# Changing a minibinder against heme-binding protein

Target, heme-binding protein: MKLNLKTALKMIEAAEAKAEEIEVPMVITVLDGGGNLIAQHRMDDAIFASVDISLNKAYTSVSTKMPSHVIGEASQVDQPLFGINTTNNGRLVIFGGGFPVNDNKGNVIGAIGVSGGEVEDDMSCAEAGLEVLE

Starting binder: NLVVSREAARFMIRMVKEFLEKHGLPSKDNFMLVYQLMYAGVQAGSDEFISEQVAEFGEENPQFTPEHLEEIKQMIRKAKAYVLAEKARRQ

The two are predicted to dock like this:
């Protein structure tokens, strides 16, 4: 299965709705299974640093096939992936807000990344986007 | 797509670490491989798809024996049950 623009925009819309509910402007990025940009929205007043951060959260998830908070947990001192954030030219994000998008067989077909607020808020918005695919 | 919380992630990370240590296979590469399979399995929509994922993984990664693969399937089922139980408590 392939993640298309129509689905990506529905995911972004759901993430934006959550961002509006919690009153935190976000940047939301959706990548396809090859790590290519499908769509990105920057909500008005979202911090522009989040353009790159949301992209890299999605990149982290599609390239590692893991949520970025999992990479965060697994990369702590004495954890198996300690030091992973020094690879991929520093693009791997070790805090939450990035999630793979999986098909019903469990294959990664893309990723969503959200940035703009506290990590828990970013994750909540990304999770709302993922729920479009339930 | 099921949401894997921070607590579920810690649980899954621990399972993979213990599995690899138990079988003398600890490495960054093996951790990545087994965790990725675990995550794919949690997201799979049926036990048949879980079995397909594990079978393909075994063909691609000969360092894991059939006994290892069966154990990984049970780890996936346990992880999925944990994630589903968390989801039920949130509703």
């Amino acid at each position: 299965m392939k993640l298309n623009l129509k689905t990506a925009l529905k995911m972004i819309e759901a993430a934006e709705a959550k961002a509006e509910e919690i009153e935190v402007p976000m940047v939301i990025t959706v990548l396809d299974g090859g790590g290519n940009l499908i769509a990105q929205h920057r909500m008005d007043d979202a911090i522009f640093a989040s353009v790159d951060i949301s992209l890299n959260k999605a990149y982290t998830s599609v390239s590692t096939k893991m949520p970025s908070h999992v990479i965060g947990e697994a990369s702590q001192v004495d954890q198996p992936l300690f030091g992973i954030n020094t690879t991929n030219n520093g693009r791997l994000v070790i805090f939450g807000g990035g999630f793979p998008v999986n098909d019903n067989k469990g294959n990664v077909i893309g990723a969503i990344g959200v940035s703009g607020g506290e990590v828990e808020d970013d994750m909540s918005c990304a999770e709302a986007g993922l729920e479009v695919l339930e | 797509n099921l949401v894997v919380s921070r607590e579920a992630a810690r649980f899954m990370i621990r399972m993979v670490k213990e599995f690899l240590e138990k079988h003398g296979l600890p490495s960054k590469d093996n951790f990545m491989l087994v965790y990725q399979l675990m995550y794919a399995g949690v997201q799979a929509g049926s036990d048949e798809f879980i079995s397909e994922q594990v079978a393909e993984f075994g063909e691609e990664n000969p360092q894991f024996t059939p006994e290892h693969l069966e154990e990984i399937k049970q780890m996936i089922r346990k992880a999925k049950a944990y994630v589903l139980a968390e989801k039920a408590r949130r509703q």

All structures and shifts in binding described here were computed, and none was checked by experiment.

## Round 1: V3→T, V4→S, I13→G and Y39→R

Judged against the starting design, this variant's predicted hold on the target was far looser. Binder V3 had rested against target E127, V4's backbone had hydrogen-bonded to target H69, I13 had covered target E73 and A74, and Y39 had met target P67 and P100. The variant could not be placed reliably, so its contacts were unknown. Glycine in helix 1 may have cost both packing and helical stability.

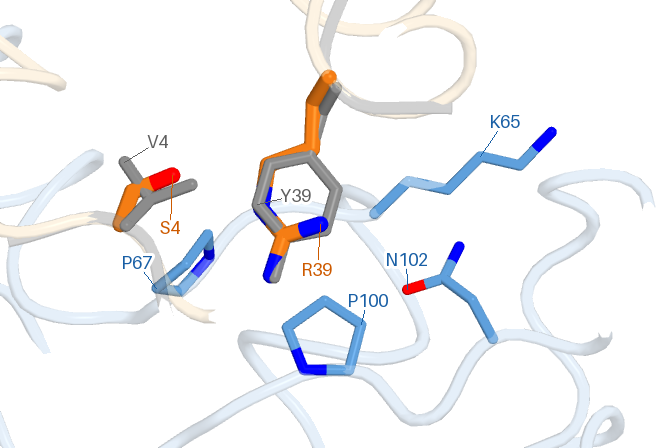
Y39→R and V4→S near target K65, P67, P100 and N102, with old side chains gray, new ones orange and target residues blue. The close-ups each come from a single predicted structure, whose polar contacts are dashed; the text counts only contacts that most of the models share.

## Round 2: R10→K, A44→N, F49→W and K87→Y

The modeled interface after these changes was plausibly much less stable. The binder lost its salt bridges from R10 to target E73 and from K87 to target E134. Binder N44 and W49 engaged the target's N104–G106 loop, but the backbone hydrogen bond between binder G45 and target N104 disappeared. No single change could be blamed.

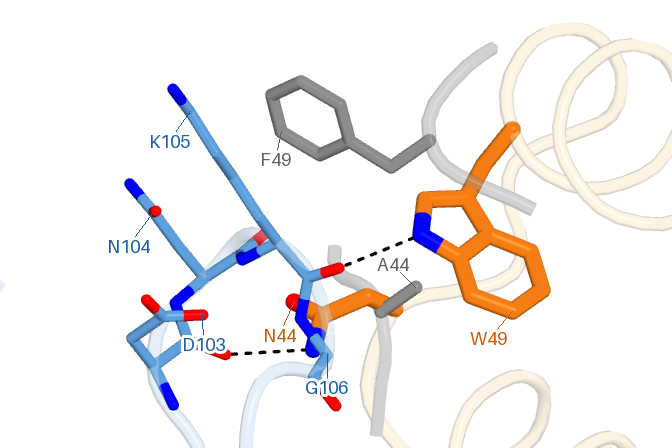
A44→N and F49→W beside target D103, N104, K105 and G106.

## Round 3: A44→L

As a result of A44→L, predicted affinity decreased sharply. The binder's loop alanine had only grazed target N104–G106. Leucine pressed against target K105, while binder G45 and F49 both lost contact with target N104. The larger side chain probably wedged the two loops apart.

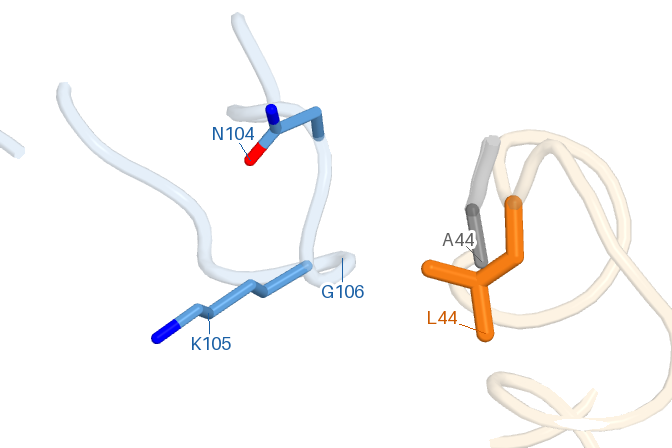
A44→L beside target N104, K105 and G106.

## Round 4: Y39→L

With Y39→L in the binder, computed binding stayed about level. The helix 2 tyrosine had lain against target P67 and P100, whereas leucine met target M66. One hydrophobic contact apparently substituted for another, and tyrosine was kept.

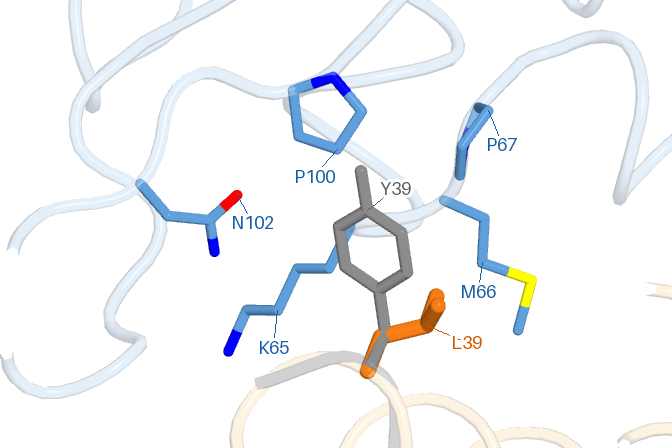
Y39→L near target M66, P67 and P100.

## Round 5: N1→S

The modeled complex suggested that N1→S tightened binding. The binder's terminal asparagine had hydrogen-bonded to the backbone of target N102 and touched L130; serine only brushed target L130 and E134. Binder V4 gained packing with target V70, and R6 and A9 with target E73, though helix 2 shed some contacts. These shifts did not clearly explain the gain. This variant became the running best.

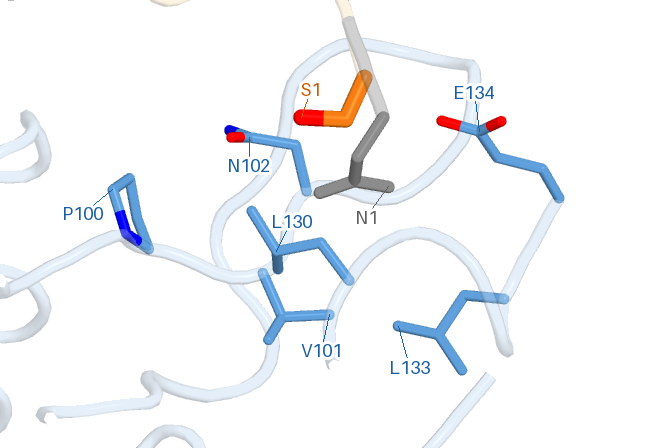
N1→S near target N102, L130 and E134.

## Round 6: Y35→M, A40→R, Q43→M and Q53→N

Judged against the running best, this variant's predicted grip was firmer. Binder M35 kept tyrosine's contact with target M66 but gave up V70 and A74. Binder R40, despite the nearby positive charge of target K105, lay against target G106 and hydrogen-bonded to N107. Binder N53 lost glutamine's bond to that same N107 but still bound the target's K105 backbone, and binder M43 stayed against target N102. All four changes were carried forward, with the credit unassigned.

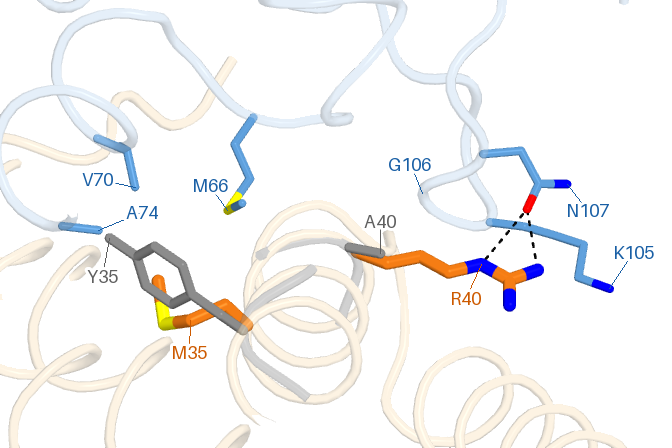
Y35→M and A40→R near target M66, V70, K105 and N107.

## Round 7: R6→K, A9→V, M43→L and F49→W

The predicted interface after these changes was plausibly far less stable. Binder K6 lacked arginine's salt bridge to target E120, perhaps because lysine is shorter. Binder V9 kept alanine's partners, but L43 left target N102, and W49 only skimmed target K105 where phenylalanine had covered N104 and K105.

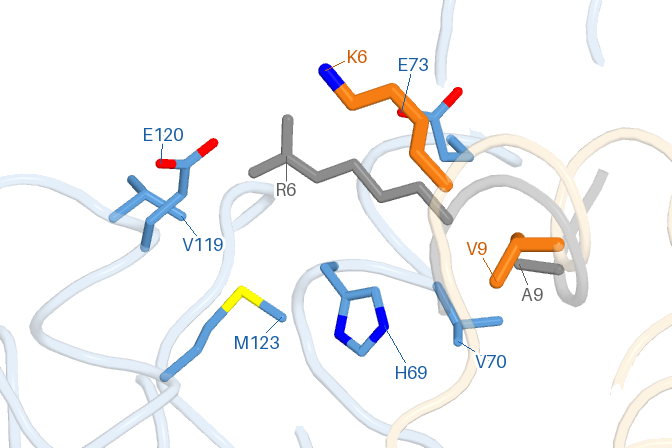
A9→V and R6→K near target V70, E73 and E120.

## Round 8: K28→I, F31→N, M35→L and F49→I

As a result of these changes, computed affinity decreased. Binder F31 had spanned target A74, P80 and L81, but the smaller, polar asparagine reached only P80. Binder I28 could not replace lysine's hydrogen bond to the target's P80 backbone. Binder L35 kept target M66, while I49 lost target N104. Reduced hydrophobic coverage likely contributed.

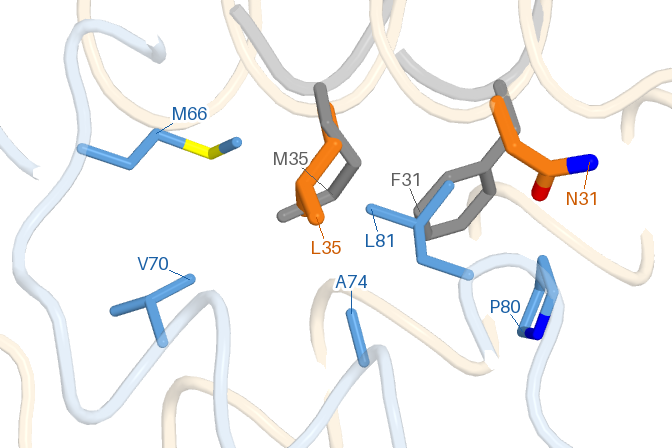
F31→N and M35→L near target M66, A74, P80 and L81.

## Round 9: V3→A, K28→S, F31→Y and R40→M

With these changes in the binder, predicted binding went down. Binder Y31 preserved phenylalanine's contacts, but A3 scarcely reached target E127. Binder S28 and M40 lost the hydrogen bonds to target P80 and N107, respectively, which suggested that these outlying polar links mattered.

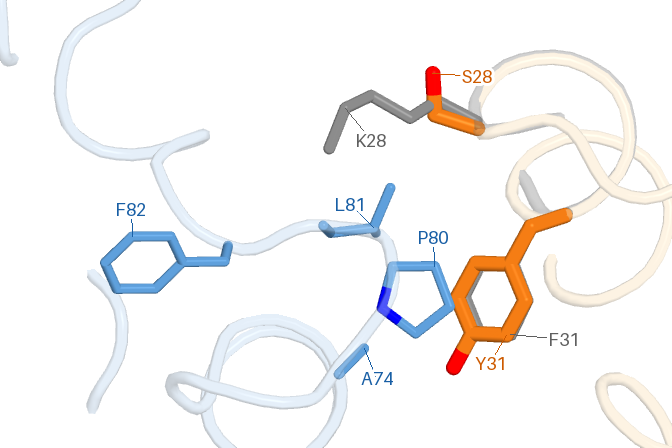
F31→Y and K28→S beside target A74, P80, L81 and F82.

## Round 10: M43→K

The modeled complex suggested that M43→K left binding essentially unchanged. At the end of binder helix 2, lysine lay against target N102 as methionine had, presumably through its similarly long, flexible chain. Methionine stayed.

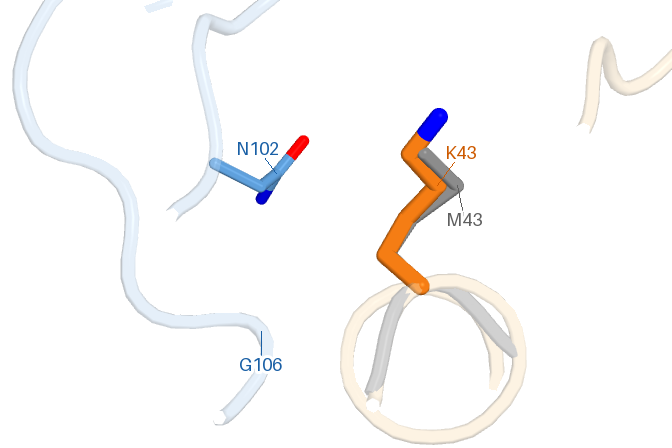
M43→K beside target N102 and G106.

## Round 11: V4→T, R6→W, Y39→F and A44→N

Judged against the running best, this variant's computed hold was much looser. Binder T4 kept the backbone bond to target H69. Binder W6 spread over target H69, E73, V119 and M123 but sacrificed the E120 salt bridge, and F39 exchanged target P100 for V70. With binder N44 against target G106, the bond from binder G45 to target N104 vanished, as in every enlargement of position 44.

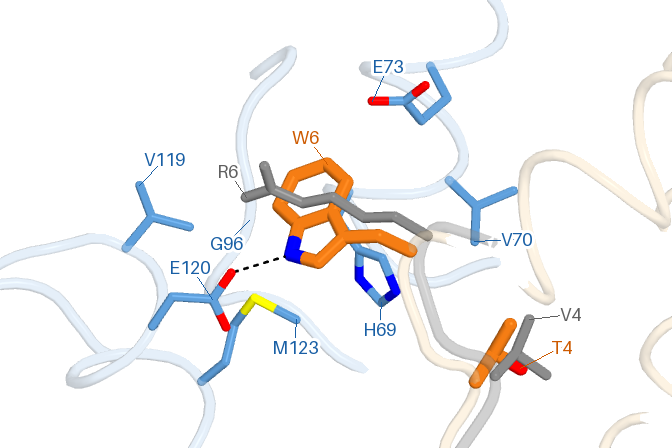
R6→W and V4→T near target H69, E73, V119, E120 and M123.

## Round 12: R40→Q

The modeled interface after R40→Q was plausibly as stable as before. The binder's glutamine retained arginine's contact with target G106 and hydrogen bond to N107, without placing a like charge beside K105. Reach and hydrogen bonding seemed to matter more than charge. Arginine remained.

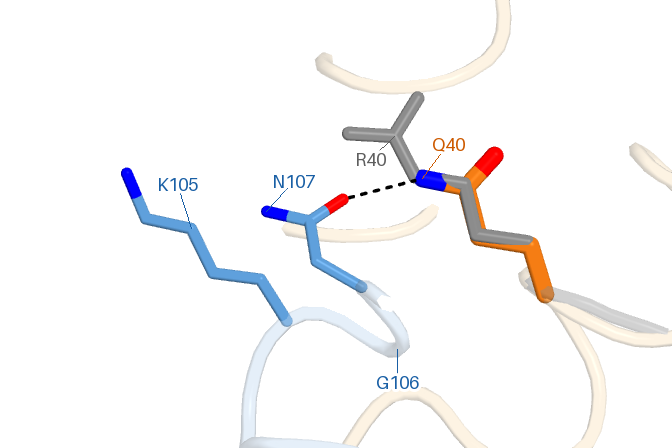
R40→Q beside target K105, G106 and N107.

## Round 13: I13→L, K17→E, K28→Y and Y39→R

As a result of these changes, expected affinity fell steeply. Binder L13 extended isoleucine's contacts to target Q79, but E17 and Y28 lost the lysines' hydrogen bonds to target Q79 and P80. Binder R39 hydrogen-bonded to target K65, N102 and G106 while abandoning M66, P67 and P100. The new polar bonds apparently could not offset the combined losses.

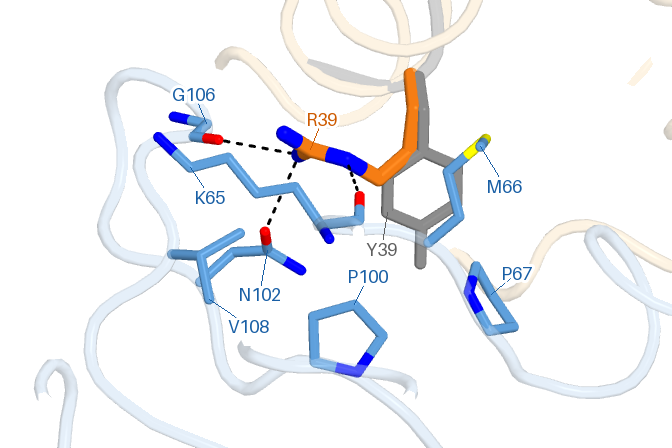
Y39→R among target K65, M66, P67, P100, N102 and G106.

## Round 14: M43→Q

With M43→Q in the binder, predicted binding stayed put. The original glutamine met target N102 just as methionine did, suggesting that this position had contributed little to the gain in round 6. The running best kept methionine.

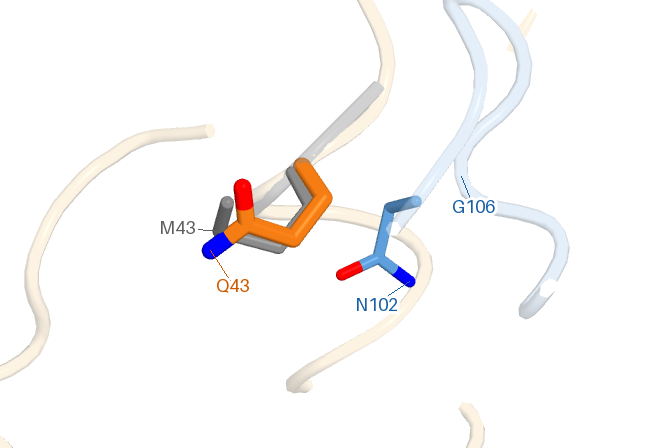
M43→Q beside target N102 and G106.

## Round 15: E56→S

The modeled complex suggested that E56→S made no real difference to binding. The glutamate in binder helix 3 had hardly reached target K105, and serine had no lasting contact, so there was probably little to lose. Glutamate was retained.

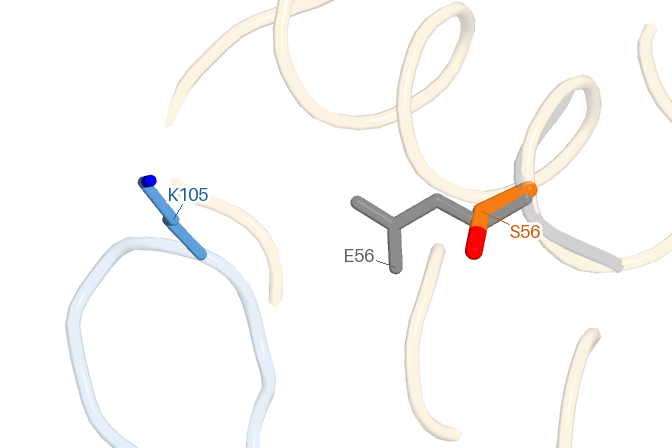
E56→S near target K105.

## Round 16: A9→K, F31→Y, Q36→M and E56→D

Judged against the running best, this variant's predicted hold was far looser. Binder K9 added a hydrogen bond to the target's H69 backbone, but binder R6 lost its salt bridge to target E120 and K17 its bond to target Q79. Lysine may have crowded helix 1 where alanine had fitted. Binder M36 lost glutamine's bond to the target's T64 backbone, Y31 kept the ring contacts, and D56 did not engage the target.

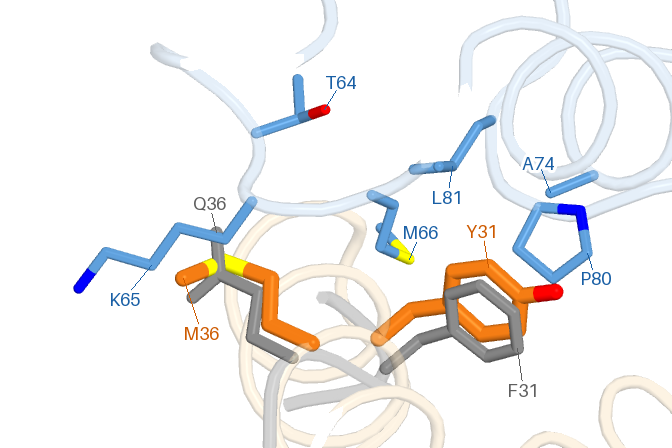
F31→Y and Q36→M near target T64, K65, A74, P80 and L81.

## The resulting design

The best design came from round 6 and combined N1→S, Y35→M, A40→R, Q43→M and Q53→N. It was predicted to bind far better than the start, with a confidently modeled interface in which binder S1 hydrogen-bonded to target E134.

Final binder: SLVVSREAARFMIRMVKEFLEKHGLPSKDNFMLVMQLMYRGVMAGSDEFISENVAEFGEENPQFTPEHLEEIKQMIRKAKAYVLAEKARRQ

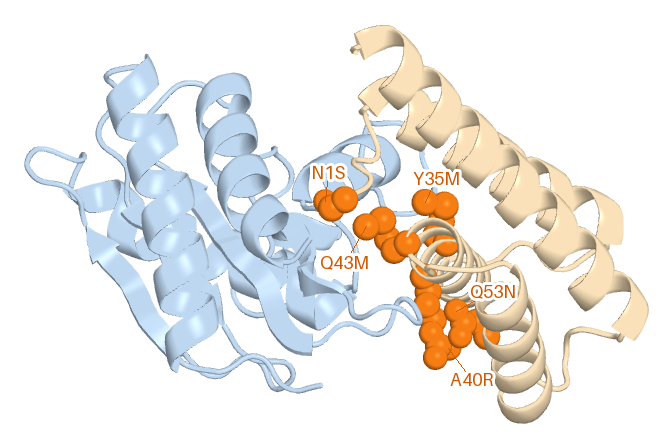
The final complex, with the target pale blue, the binder pale orange and side chains that differ from the start as orange spheres.

## What the predictions favored

The predictions favored a hydrophobic center, with binder I13 against target E73 and A74, F31 over target A74, P80 and L81, and M35 and Y39 on the target's M66, P67 and P100 patch. Around it, they favored long polar side chains: binder R6 and R10 paired with target E120 and E73, and K17, K28 and Q36 hydrogen-bonded to target Q79, P80 and T64. Most of these preferences were inferred from grouped changes.

Single changes gave firmer evidence. Serine was preferred to asparagine at binder position 1, while position 39 accepted tyrosine or leucine, 40 arginine or glutamine, 43 methionine, lysine or glutamine, and 56 glutamate or serine. Position 44 was best left as alanine, preserving binder G45's bond to target N104, with F49 alongside.

The clearest thing to avoid was bulk at binder position 44. Larger residues at 9, arginine at 39, tryptophan at 49 and the loss of helix 1's salt bridges also appeared only in variants predicted to bind much more weakly.